# Nanobody variants against a phage XkdN-like protein

Target, phage XkdN-like protein: MSKLSAFLHPVTTSEEKEVVISNRFQDESGQPVPFKIRALTQEENDAITRQATRRRKEGGQTIEQLDSVDFTRRMVVAATVEPDFSSKELCDGCGVLDPLLVPGKLLLSGEYARLVKEITKLSGFAEQEDEVKN

Starting nanobody, numbered sequentially along the chain: QVQLVESGGGMVQPGGSLRLSCAASGFTISDYDMSWVRRAPGKGPEWVSHIFDFGVFAIYADSVKGRFTISRDNAKNTLYLQMNSLKPEDTALYYCARVAGPFSSELGYWGQGTQVTVSS

A model of the two together, with the target as the first chain:
């Protein structure tokens, strides 16, 4: 078996994870309802970066400026499988039309930060830092 | 008092490498998003790279992807930009910047900049 074959047929693992972001969201029995998140690929990261980059022409040249808050909003919505932040029910409940605003309306600041960290960890970023060990 | 001091710029031939440093004081660099921004002659600011306050997650402008790497050393409170495969169009004054505050995309604190000149 060639070594190239391993890259064509990676071991399939679940790229989704359930995580309790907050005890404030409970089911009918009083149990915390976990969020379901998924890993983002590099291709998805690149697409979100482009969507969050403002482009304008000044003097015949294109200038690119990052909206990092918009980047984070797009990452959270794309990577959160449950709850579906695009659902009509959540948008209406939070009083917004734009799903990108739902996580910021729904979550306390620390909960939002925890969700972001869990998404990036599942996407492999925290593990790269932890793998630098003596 | 927030201060950012860039260093490591200089003159280099096309294809060369430079490593820029940004020494931070008055805050802990891991607590805030940080960016590198450049200003080429006769142009306004252009975003180059951004590292988020949640670890090592970073993103790059299309013009530098695969060539530049942003990182930080929390023990030295220092931000870095490793620039490889430099091109004449990378010639610019490079600034280190910190976001104005949590949940802000505005860059509120800037260093003085360090000049990078790429020419044969």
């Amino acid at each position: 078996m060639s070594k190239l074959s391993a890259f064509l047929h990676p071991v399939t693992t679940s790229e989704e994870k359930e995580v309790v972001i907050s005890n404030r969201f409970q089911d009918e029995s009083g149990q915390p309802v976990p969020f379901k998140i998924r890993a983002l690929t590099q291709e998805e990261n690149d697409a979100i970066t482009r969507q969050a980059t403002r482009r304008r022409k000044e003097g015949g040249q294109t200038i690119e400026q990052l909206d990092s808050v918009d980047f984070t909003r797009r990452m959270v919505v794309a990577a959160t499988v449950e709850p579906d932040f695009s659902s009509k029910e959540l948008c209406d409940g939070c009083g917004v039309l734009d799903p990108l605003l739902v996580p910021g309306k729904l979550l306390l600041s620390g909960e939002y930060a925890r969700l972001v960290k869990e998404i990036t960890k599942l996407s492999g970023f925290a593990e790269q830092e932890d793998e630098v060990k003596n | 008092q927030v201060q950012l001091v860039e260093s490591g710029g200089g003159m280099v031939q096309p294809g060369g490498s430079l490593r820029l440093s940004c020494a931070a004081s008055g805050f802990t660099i891991s607590d805030y998003d940080m960016s590198w921004v450049r200003r080429a002659p006769g142009k306004g600011p252009e975003w180059v790279s951004h590292i988020f306050d949640f670890g090592v997650f970073a993103i790059y402008a299309d013009s530098v992807k695969g060539r530049f790497t942003i990182s930080r050393d929390n023990a030295k409170n220092t931000l870095y930009l490793q620039m490889n495969s430099l091109k004449p169009e990378d010639t610019a004054l490079y600034y280190c910047a910190r976001v104005a505050g949590p949940f802000s995309s505005e860059l509120g604190y800037w260093g003085q900049g360090t000049q990078v000149t790429v020419s044969s």

All structures and effects on binding described here are computed, not measured.

## CDR2 and the target's helical surface

Trial 1 is F57Y+I59F, made on the starting design, which is the parent until a better variant replaces it. Binder Phe57 lies against target Phe71, Met75, Thr120 and Phe125, and binder Ile59 against target Leu66 and Phe71. Basically, the pair pushes predicted binding sharply downward. No reliable complex emerges, so there are no new contacts to read. Both side chains grow, and crowding around target Phe71 is a possible cause.

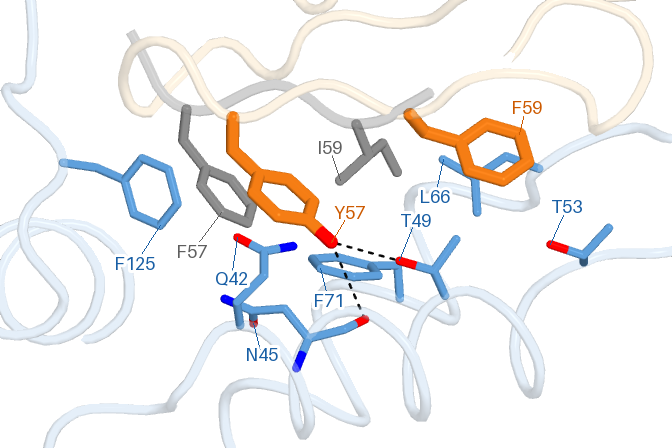
F57Y+I59F near target Leu66, Phe71 and Phe125, with old side chains in gray, new ones in orange and target residues in blue. These views use one predicted model apiece and draw its polar contacts as dashes; some don't hold up in repeat predictions, and the text doesn't count them.

Trial 2 is F52L+G55N. Binder Phe52 rests on target Ser68 and Phe71, while binder Gly55 has no consistent partner. Here's my read on the prediction: probably a large loss in affinity. The variant cannot be placed on the target with confidence. Leucine may be a poor stand-in for the flat ring, but either substitution could be responsible.

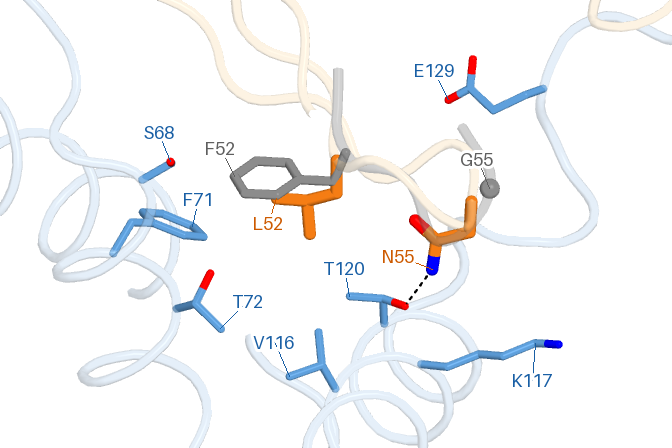
F52L+G55N with target Ser68, Phe71, Thr72 and Thr120.

Trial 3 is D33H+V56H. Binder Asp33, in CDR1, grazes target Ser68, and binder Val56 touches target Glu129. If we introduce both histidines, what we expect to see is looser binding. His33 has no lasting contact, and His56 sits against target Gln128. These small differences do not explain the loss.

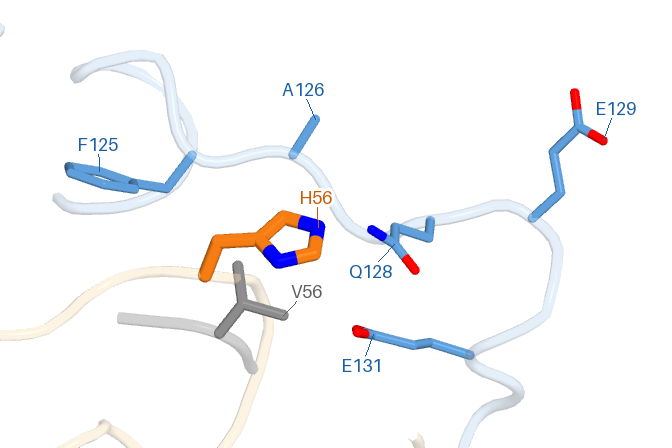
V56H with target Phe125, Gln128 and Glu129.

Trial 4 is F57V, at the binder ring that spans target Phe71, Met75, Thr120 and Phe125. With F57V, the modelled binder appears to hold the target less tightly. Valine still meets target Thr120 and Phe125 but no longer reaches Phe71 or Met75. Being hydrophobic is apparently not enough here without the length to bridge the patch.

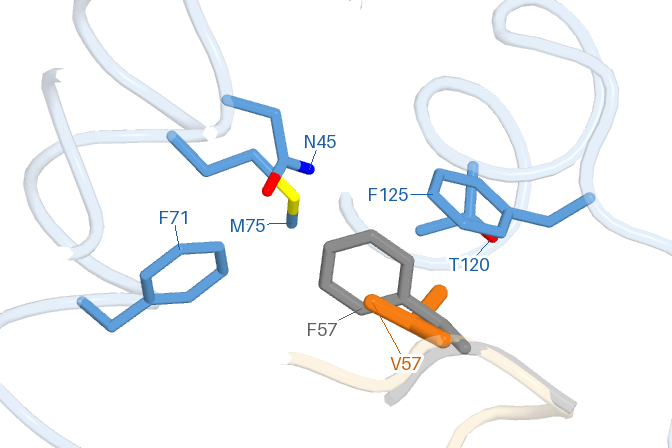
F57V with target Phe71, Met75, Thr120 and Phe125.

Trial 5 is F57N, which offers a polar amide to the same four target residues. With F57N, predicted binding comes out weaker than for the parent. Like valine, asparagine keeps only target Thr120 and Phe125. Two chemically different side chains lose the same partners, which suggests that reaching target Phe71 and Met75 is the ring's main contribution.

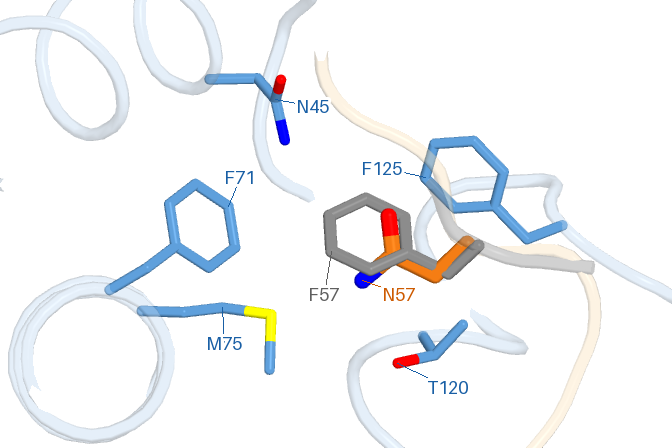
F57N with target Phe71, Met75, Thr120 and Phe125.

## CDR3 beside target Val69

Trial 6 is S104T. Binder Ser104 only brushes target Ser68 and Val69. Taken on its own, S104T appears to favor binding in the prediction, and the variant becomes the parent. Thr104 makes just a glancing contact with target Val69, and binder Ser105 loses its own contact with that valine. The contacts do not account for the gain, though the branched threonine may help to steady the loop.

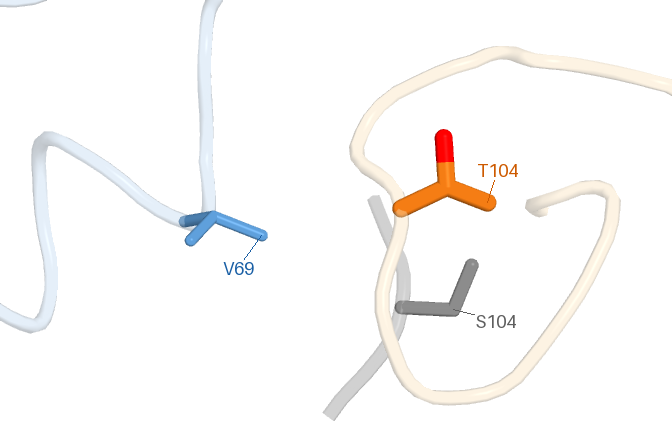
S104T beside target Val69.

## CDR2 from target Phe71 to Phe125

Trial 7 is I59F alone. In the current parent, binder Ile59 fits among target Thr49, Leu66 and Phe71. Basically, I59F pushes computed binding far downward, and no dependable binding mode remains. The space probably suits a compact aliphatic side chain and cannot take a rigid ring. This substitution could have been enough to cause the loss in trial 1, so the effect of F57Y remains unknown.

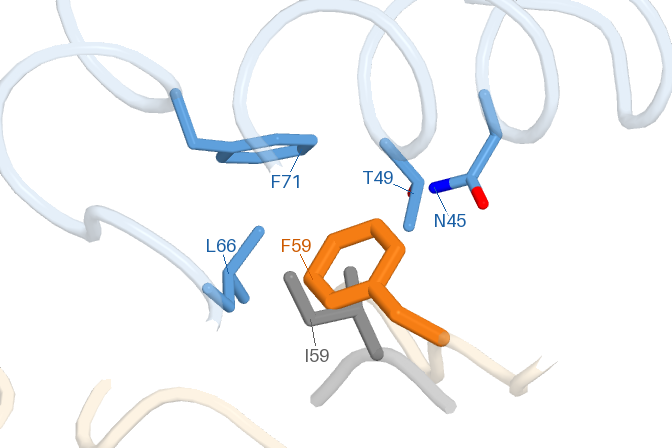
I59F with target Thr49, Leu66 and Phe71.

Trial 8 is F52A, which puts a methyl group in place of the binder side chain covering target Ser68 and Phe71. My read on F52A is a probable large loss in predicted affinity. The placement of the binder becomes uncertain. With only one residue changed, the result points to the Phe52 ring as an anchor, perhaps through aromatic packing with target Phe71.

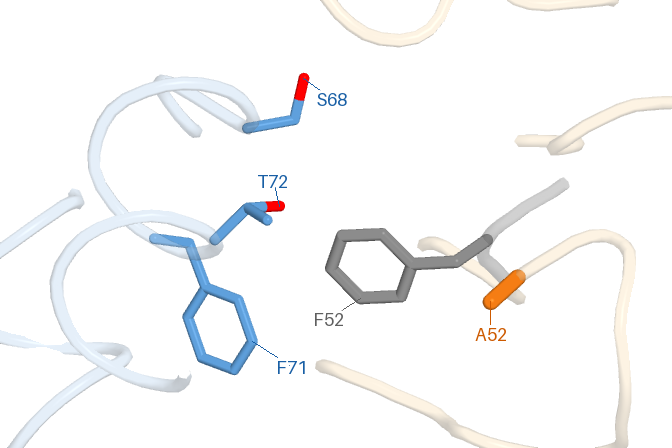
F52A with target Ser68, Phe71 and Thr72.

Trial 9 is F52S+F54Y. Binder Phe52 contacts target Ser68 and Phe71, and binder Phe54 leans on target Val116 and Thr120. If we introduce this pair, the prediction is much looser binding. There is no trustworthy structure to inspect. Given trial 8, removing the ring at binder position 52 is a likely cause, and little can be concluded about the tyrosine.

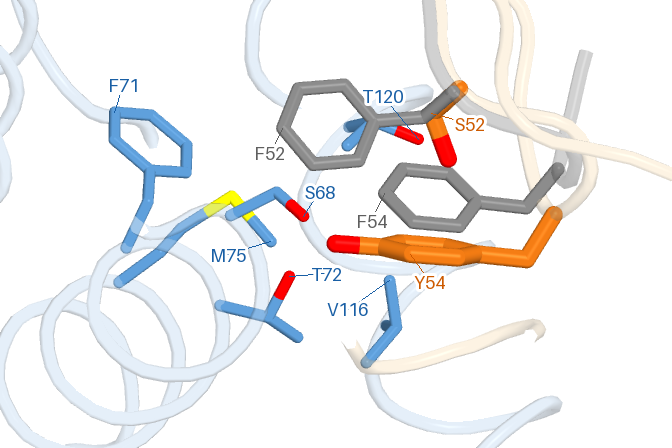
F52S+F54Y laid onto the parent's pose, with target Ser68, Phe71, Val116 and Thr120.

Trial 10 is D33L+V56I. Binder Asp33 skims target Ser68, and in this parent binder Val56 rests on target Phe125. With both substitutions, the binder is predicted to bind far less tightly. Leu33 finds no steady partner, Ile56 lies along target Gly124, Phe125 and Ala126, and the whole binder shifts. Its framework gains hydrogen bonds to target Glu58, Glu64 and Gln65, but its His50 and Phe52 leave target Ser68, and its Phe54 leaves target Val116. The added bonds seem not to repay the disturbed CDR2 packing.

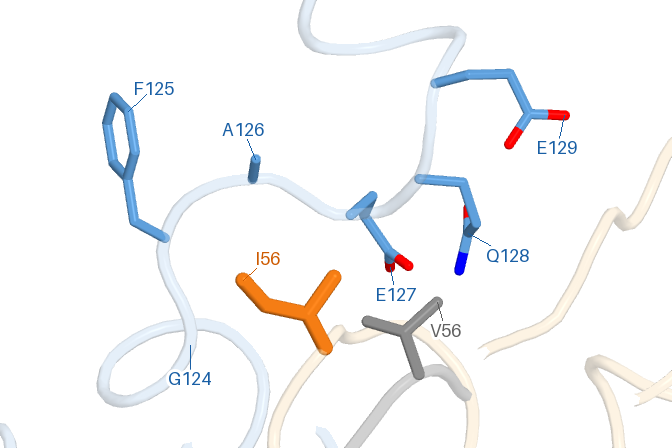
V56I with target Gly124, Phe125 and Ala126.

Trial 11 is F54N+F103L. Binder Phe54 meets target Val116 and Thr120, while binder Phe103, in CDR3, hardly reaches target Val69. With these two, computed binding comes out much weaker than for the parent, and no convincing complex forms. Phe54 had more contact to lose, which makes F54N the likelier cause, although the pair does not separate the effects.

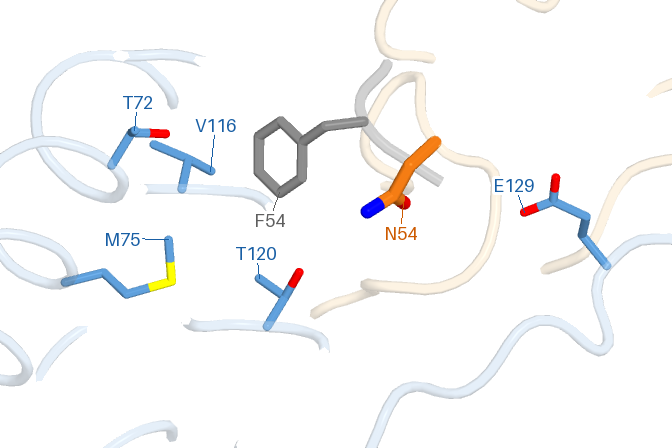
F54N laid onto the parent's pose, with target Thr72, Met75, Val116 and Thr120.

Trial 12 is F54Y+V56Q. Binder Phe54 again starts against target Val116 and Thr120, and binder Val56 against target Phe125. Taken together, the substitutions are predicted to favor binding, and both join S104T in the parent. Tyr54 keeps the old ring's contacts, adds target Met75 and forms a hydrogen bond with target Thr72. Gln56 lies against target Gln128 and Glu129, a polar stretch of loop that plausibly suits an amide. Gaining a hydrogen bond without giving up packing is an attractive explanation, but neither substitution is tested alone.

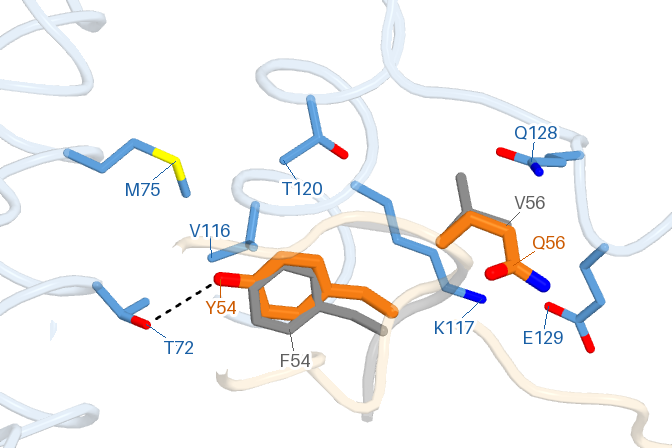
F54Y+V56Q with target Thr72, Met75, Val116, Thr120, Gln128 and Glu129.

Trial 13 is Y54T. Binder Tyr54 bonds to target Thr72 and nestles against target Met75, Val116 and Thr120. Basically, Y54T sends predicted binding steeply downward. Thr54 touches only target Lys117, the binder moves, and its Phe52 loses target Ser68. Threonine also carries a hydroxyl, but it probably lacks the reach to deliver it and the bulk to fill the site.

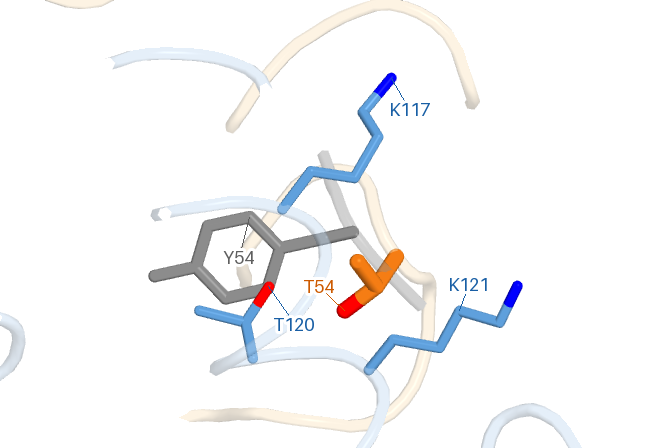
Y54T with target Lys117, Thr120 and Lys121, the parent laid onto the variant's pose.

## Around target Leu66, Asp67 and Ser68

Trial 14 is S105F. Binder Ser105, in CDR3, hydrogen-bonds to target Asp67 and sits close against it and target Ser68. My read on this prediction: probably a large drop in affinity. Phe105 lies instead along target Ile63, Glu64 and Gln65. Binder Pro102 gains a backbone hydrogen bond with target Ser68, and binder Phe103 now touches target Asp67. The loop seems to rearrange around the ring, and its new contacts apparently fail to replace the serine's bond.

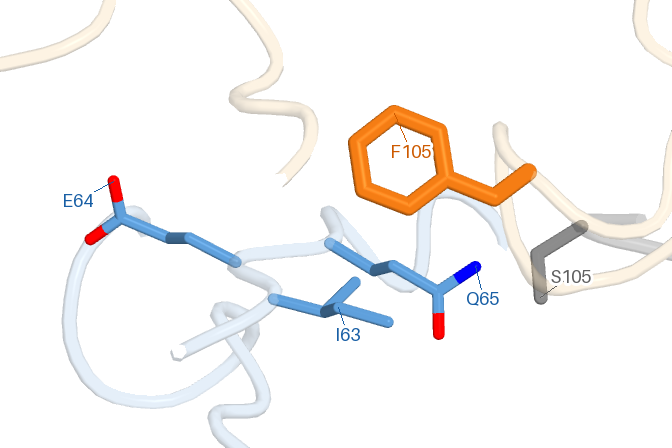
S105F with target Ile63, Glu64 and Gln65, the parent laid onto the variant's pose.

Trial 15 is H50S+I59H, both in CDR2. Binder His50 contacts target Leu66 and Ser68, and binder Ile59 contacts target Leu66 and Phe71. If we introduce the pair, we should expect far looser binding. The modelled complex is too uncertain to give contacts. Both substitutions plausibly spoil the packing around target Leu66, one by shrinking and the other by adding a polar ring. As in trial 7, a ring at binder position 59 may simply not fit.

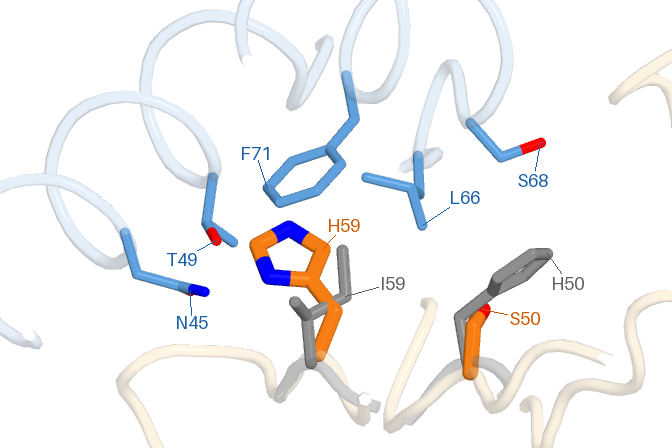
H50S+I59H laid onto the parent's pose, with target Leu66, Ser68 and Phe71.

Trial 16 is S105D, at the binder serine that bonds to target Asp67 and touches target Ser68. With S105D, the modelled binder appears to grip the target much less tightly. Asp105 only grazes target Gln65, and binder Trp47 loses its packing against target Glu64. Repulsion from target Asp67 is a likely contributor. Both replacements for Ser105 give up the hydrogen bond, which argues for a small, neutral donor here.

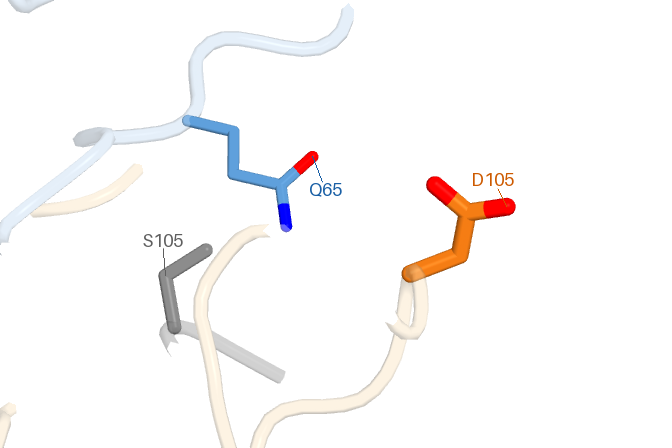
S105D with target Gln65, the parent laid onto the variant's pose.

## CDR2 and the CDR3 tip

Trial 17 is F52Y+F103W. Binder Phe52 sits on target Ser68 and Phe71, and binder Phe103 lightly touches target Val69 and Ser109. With these larger aromatics, predicted binding comes out far weaker than for the parent. No reliable arrangement is found. The site around binder position 52 may have no room for a hydroxyl, though the bulky tryptophan could also be responsible.

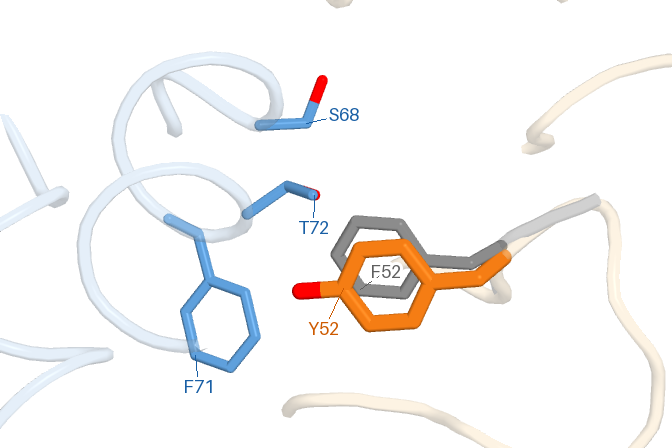
F52Y laid onto the parent's pose, with target Ser68, Phe71 and Thr72.

Trial 18 is G55A+F103G. Binder Gly55 has no stable contact, and binder Phe103 has only its faint ones with target Val69 and Ser109. Taken as a pair, the substitutions appear to favor computed binding, and both are kept. Ala55 brushes target Thr120, Ala126 and Gln128, and Gly103 just reaches target Val69. The backbone of binder Ser30 gains a hydrogen bond to target Gln128, while binder Gln56 trades its contact with target Glu129 for a backbone-to-backbone bond with target Ala126. Alanine may help settle this target loop against the binder, or CDR3 may benefit from shedding a little-used ring.

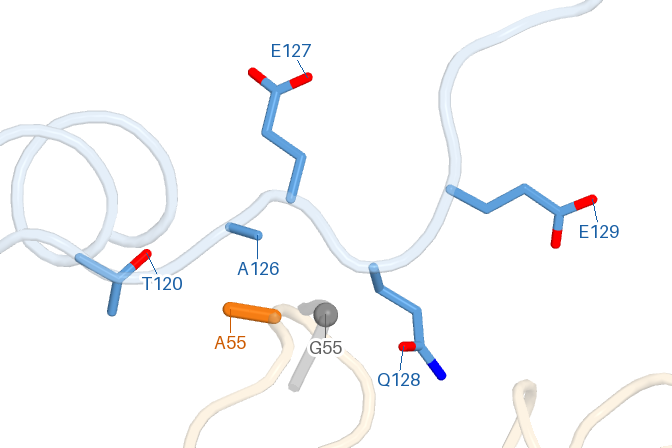
G55A with target Thr120, Ala126 and Gln128.

## The whole interface

The best design of the series carries F54Y+G55A+V56Q+F103G+S104T and is predicted to bind far better than the starting nanobody.

Its sequence: QVQLVESGGGMVQPGGSLRLSCAASGFTISDYDMSWVRRAPGKGPEWVSHIFDYAQFAIYADSVKGRFTISRDNAKNTLYLQMNSLKPEDTALYYCARVAGPGTSELGYWGQGTQVTVSS

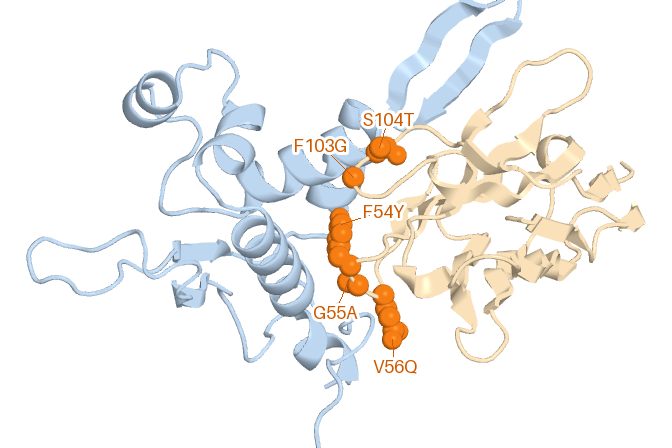
The final complex, with the target in pale blue, the binder in pale orange and side chains that differ from the start as orange spheres.

The predictions favor a closely fitted CDR2 core around target Phe71. On the binder, that means phenylalanine at 52, a side chain at 57 with phenylalanine's reach to target Phe71 and Met75, and a compact isoleucine at 59, which shares target Leu66 with binder His50. Binder position 54 does best with an aromatic ring, and tyrosine there can also bond to target Thr72.

Around this core, the favored contacts are more polar. Binder Ser105 bonds to target Asp67, and binder Ser30, Gln56 and Arg72 hold the target loop at Ala126 and Gln128. Threonine is preferred over serine at binder position 104, while binder Ala55, Gln56 and Gly103 are supported only as members of pairs. The framework also takes part, although no trial varies it: binder Pro45 and Trp47 form backbone bonds with target Glu64, and binder Asp62 and Lys65 form salt bridges with target Arg50 and Asp46, respectively.

The predictions disfavor shrinking the binder's aromatics at 52, 54 or 57, placing a ring at 59, and putting bulk or negative charge at 105. Extra contacts at the edge are not expected to help when they come at the cost of the CDR2 packing.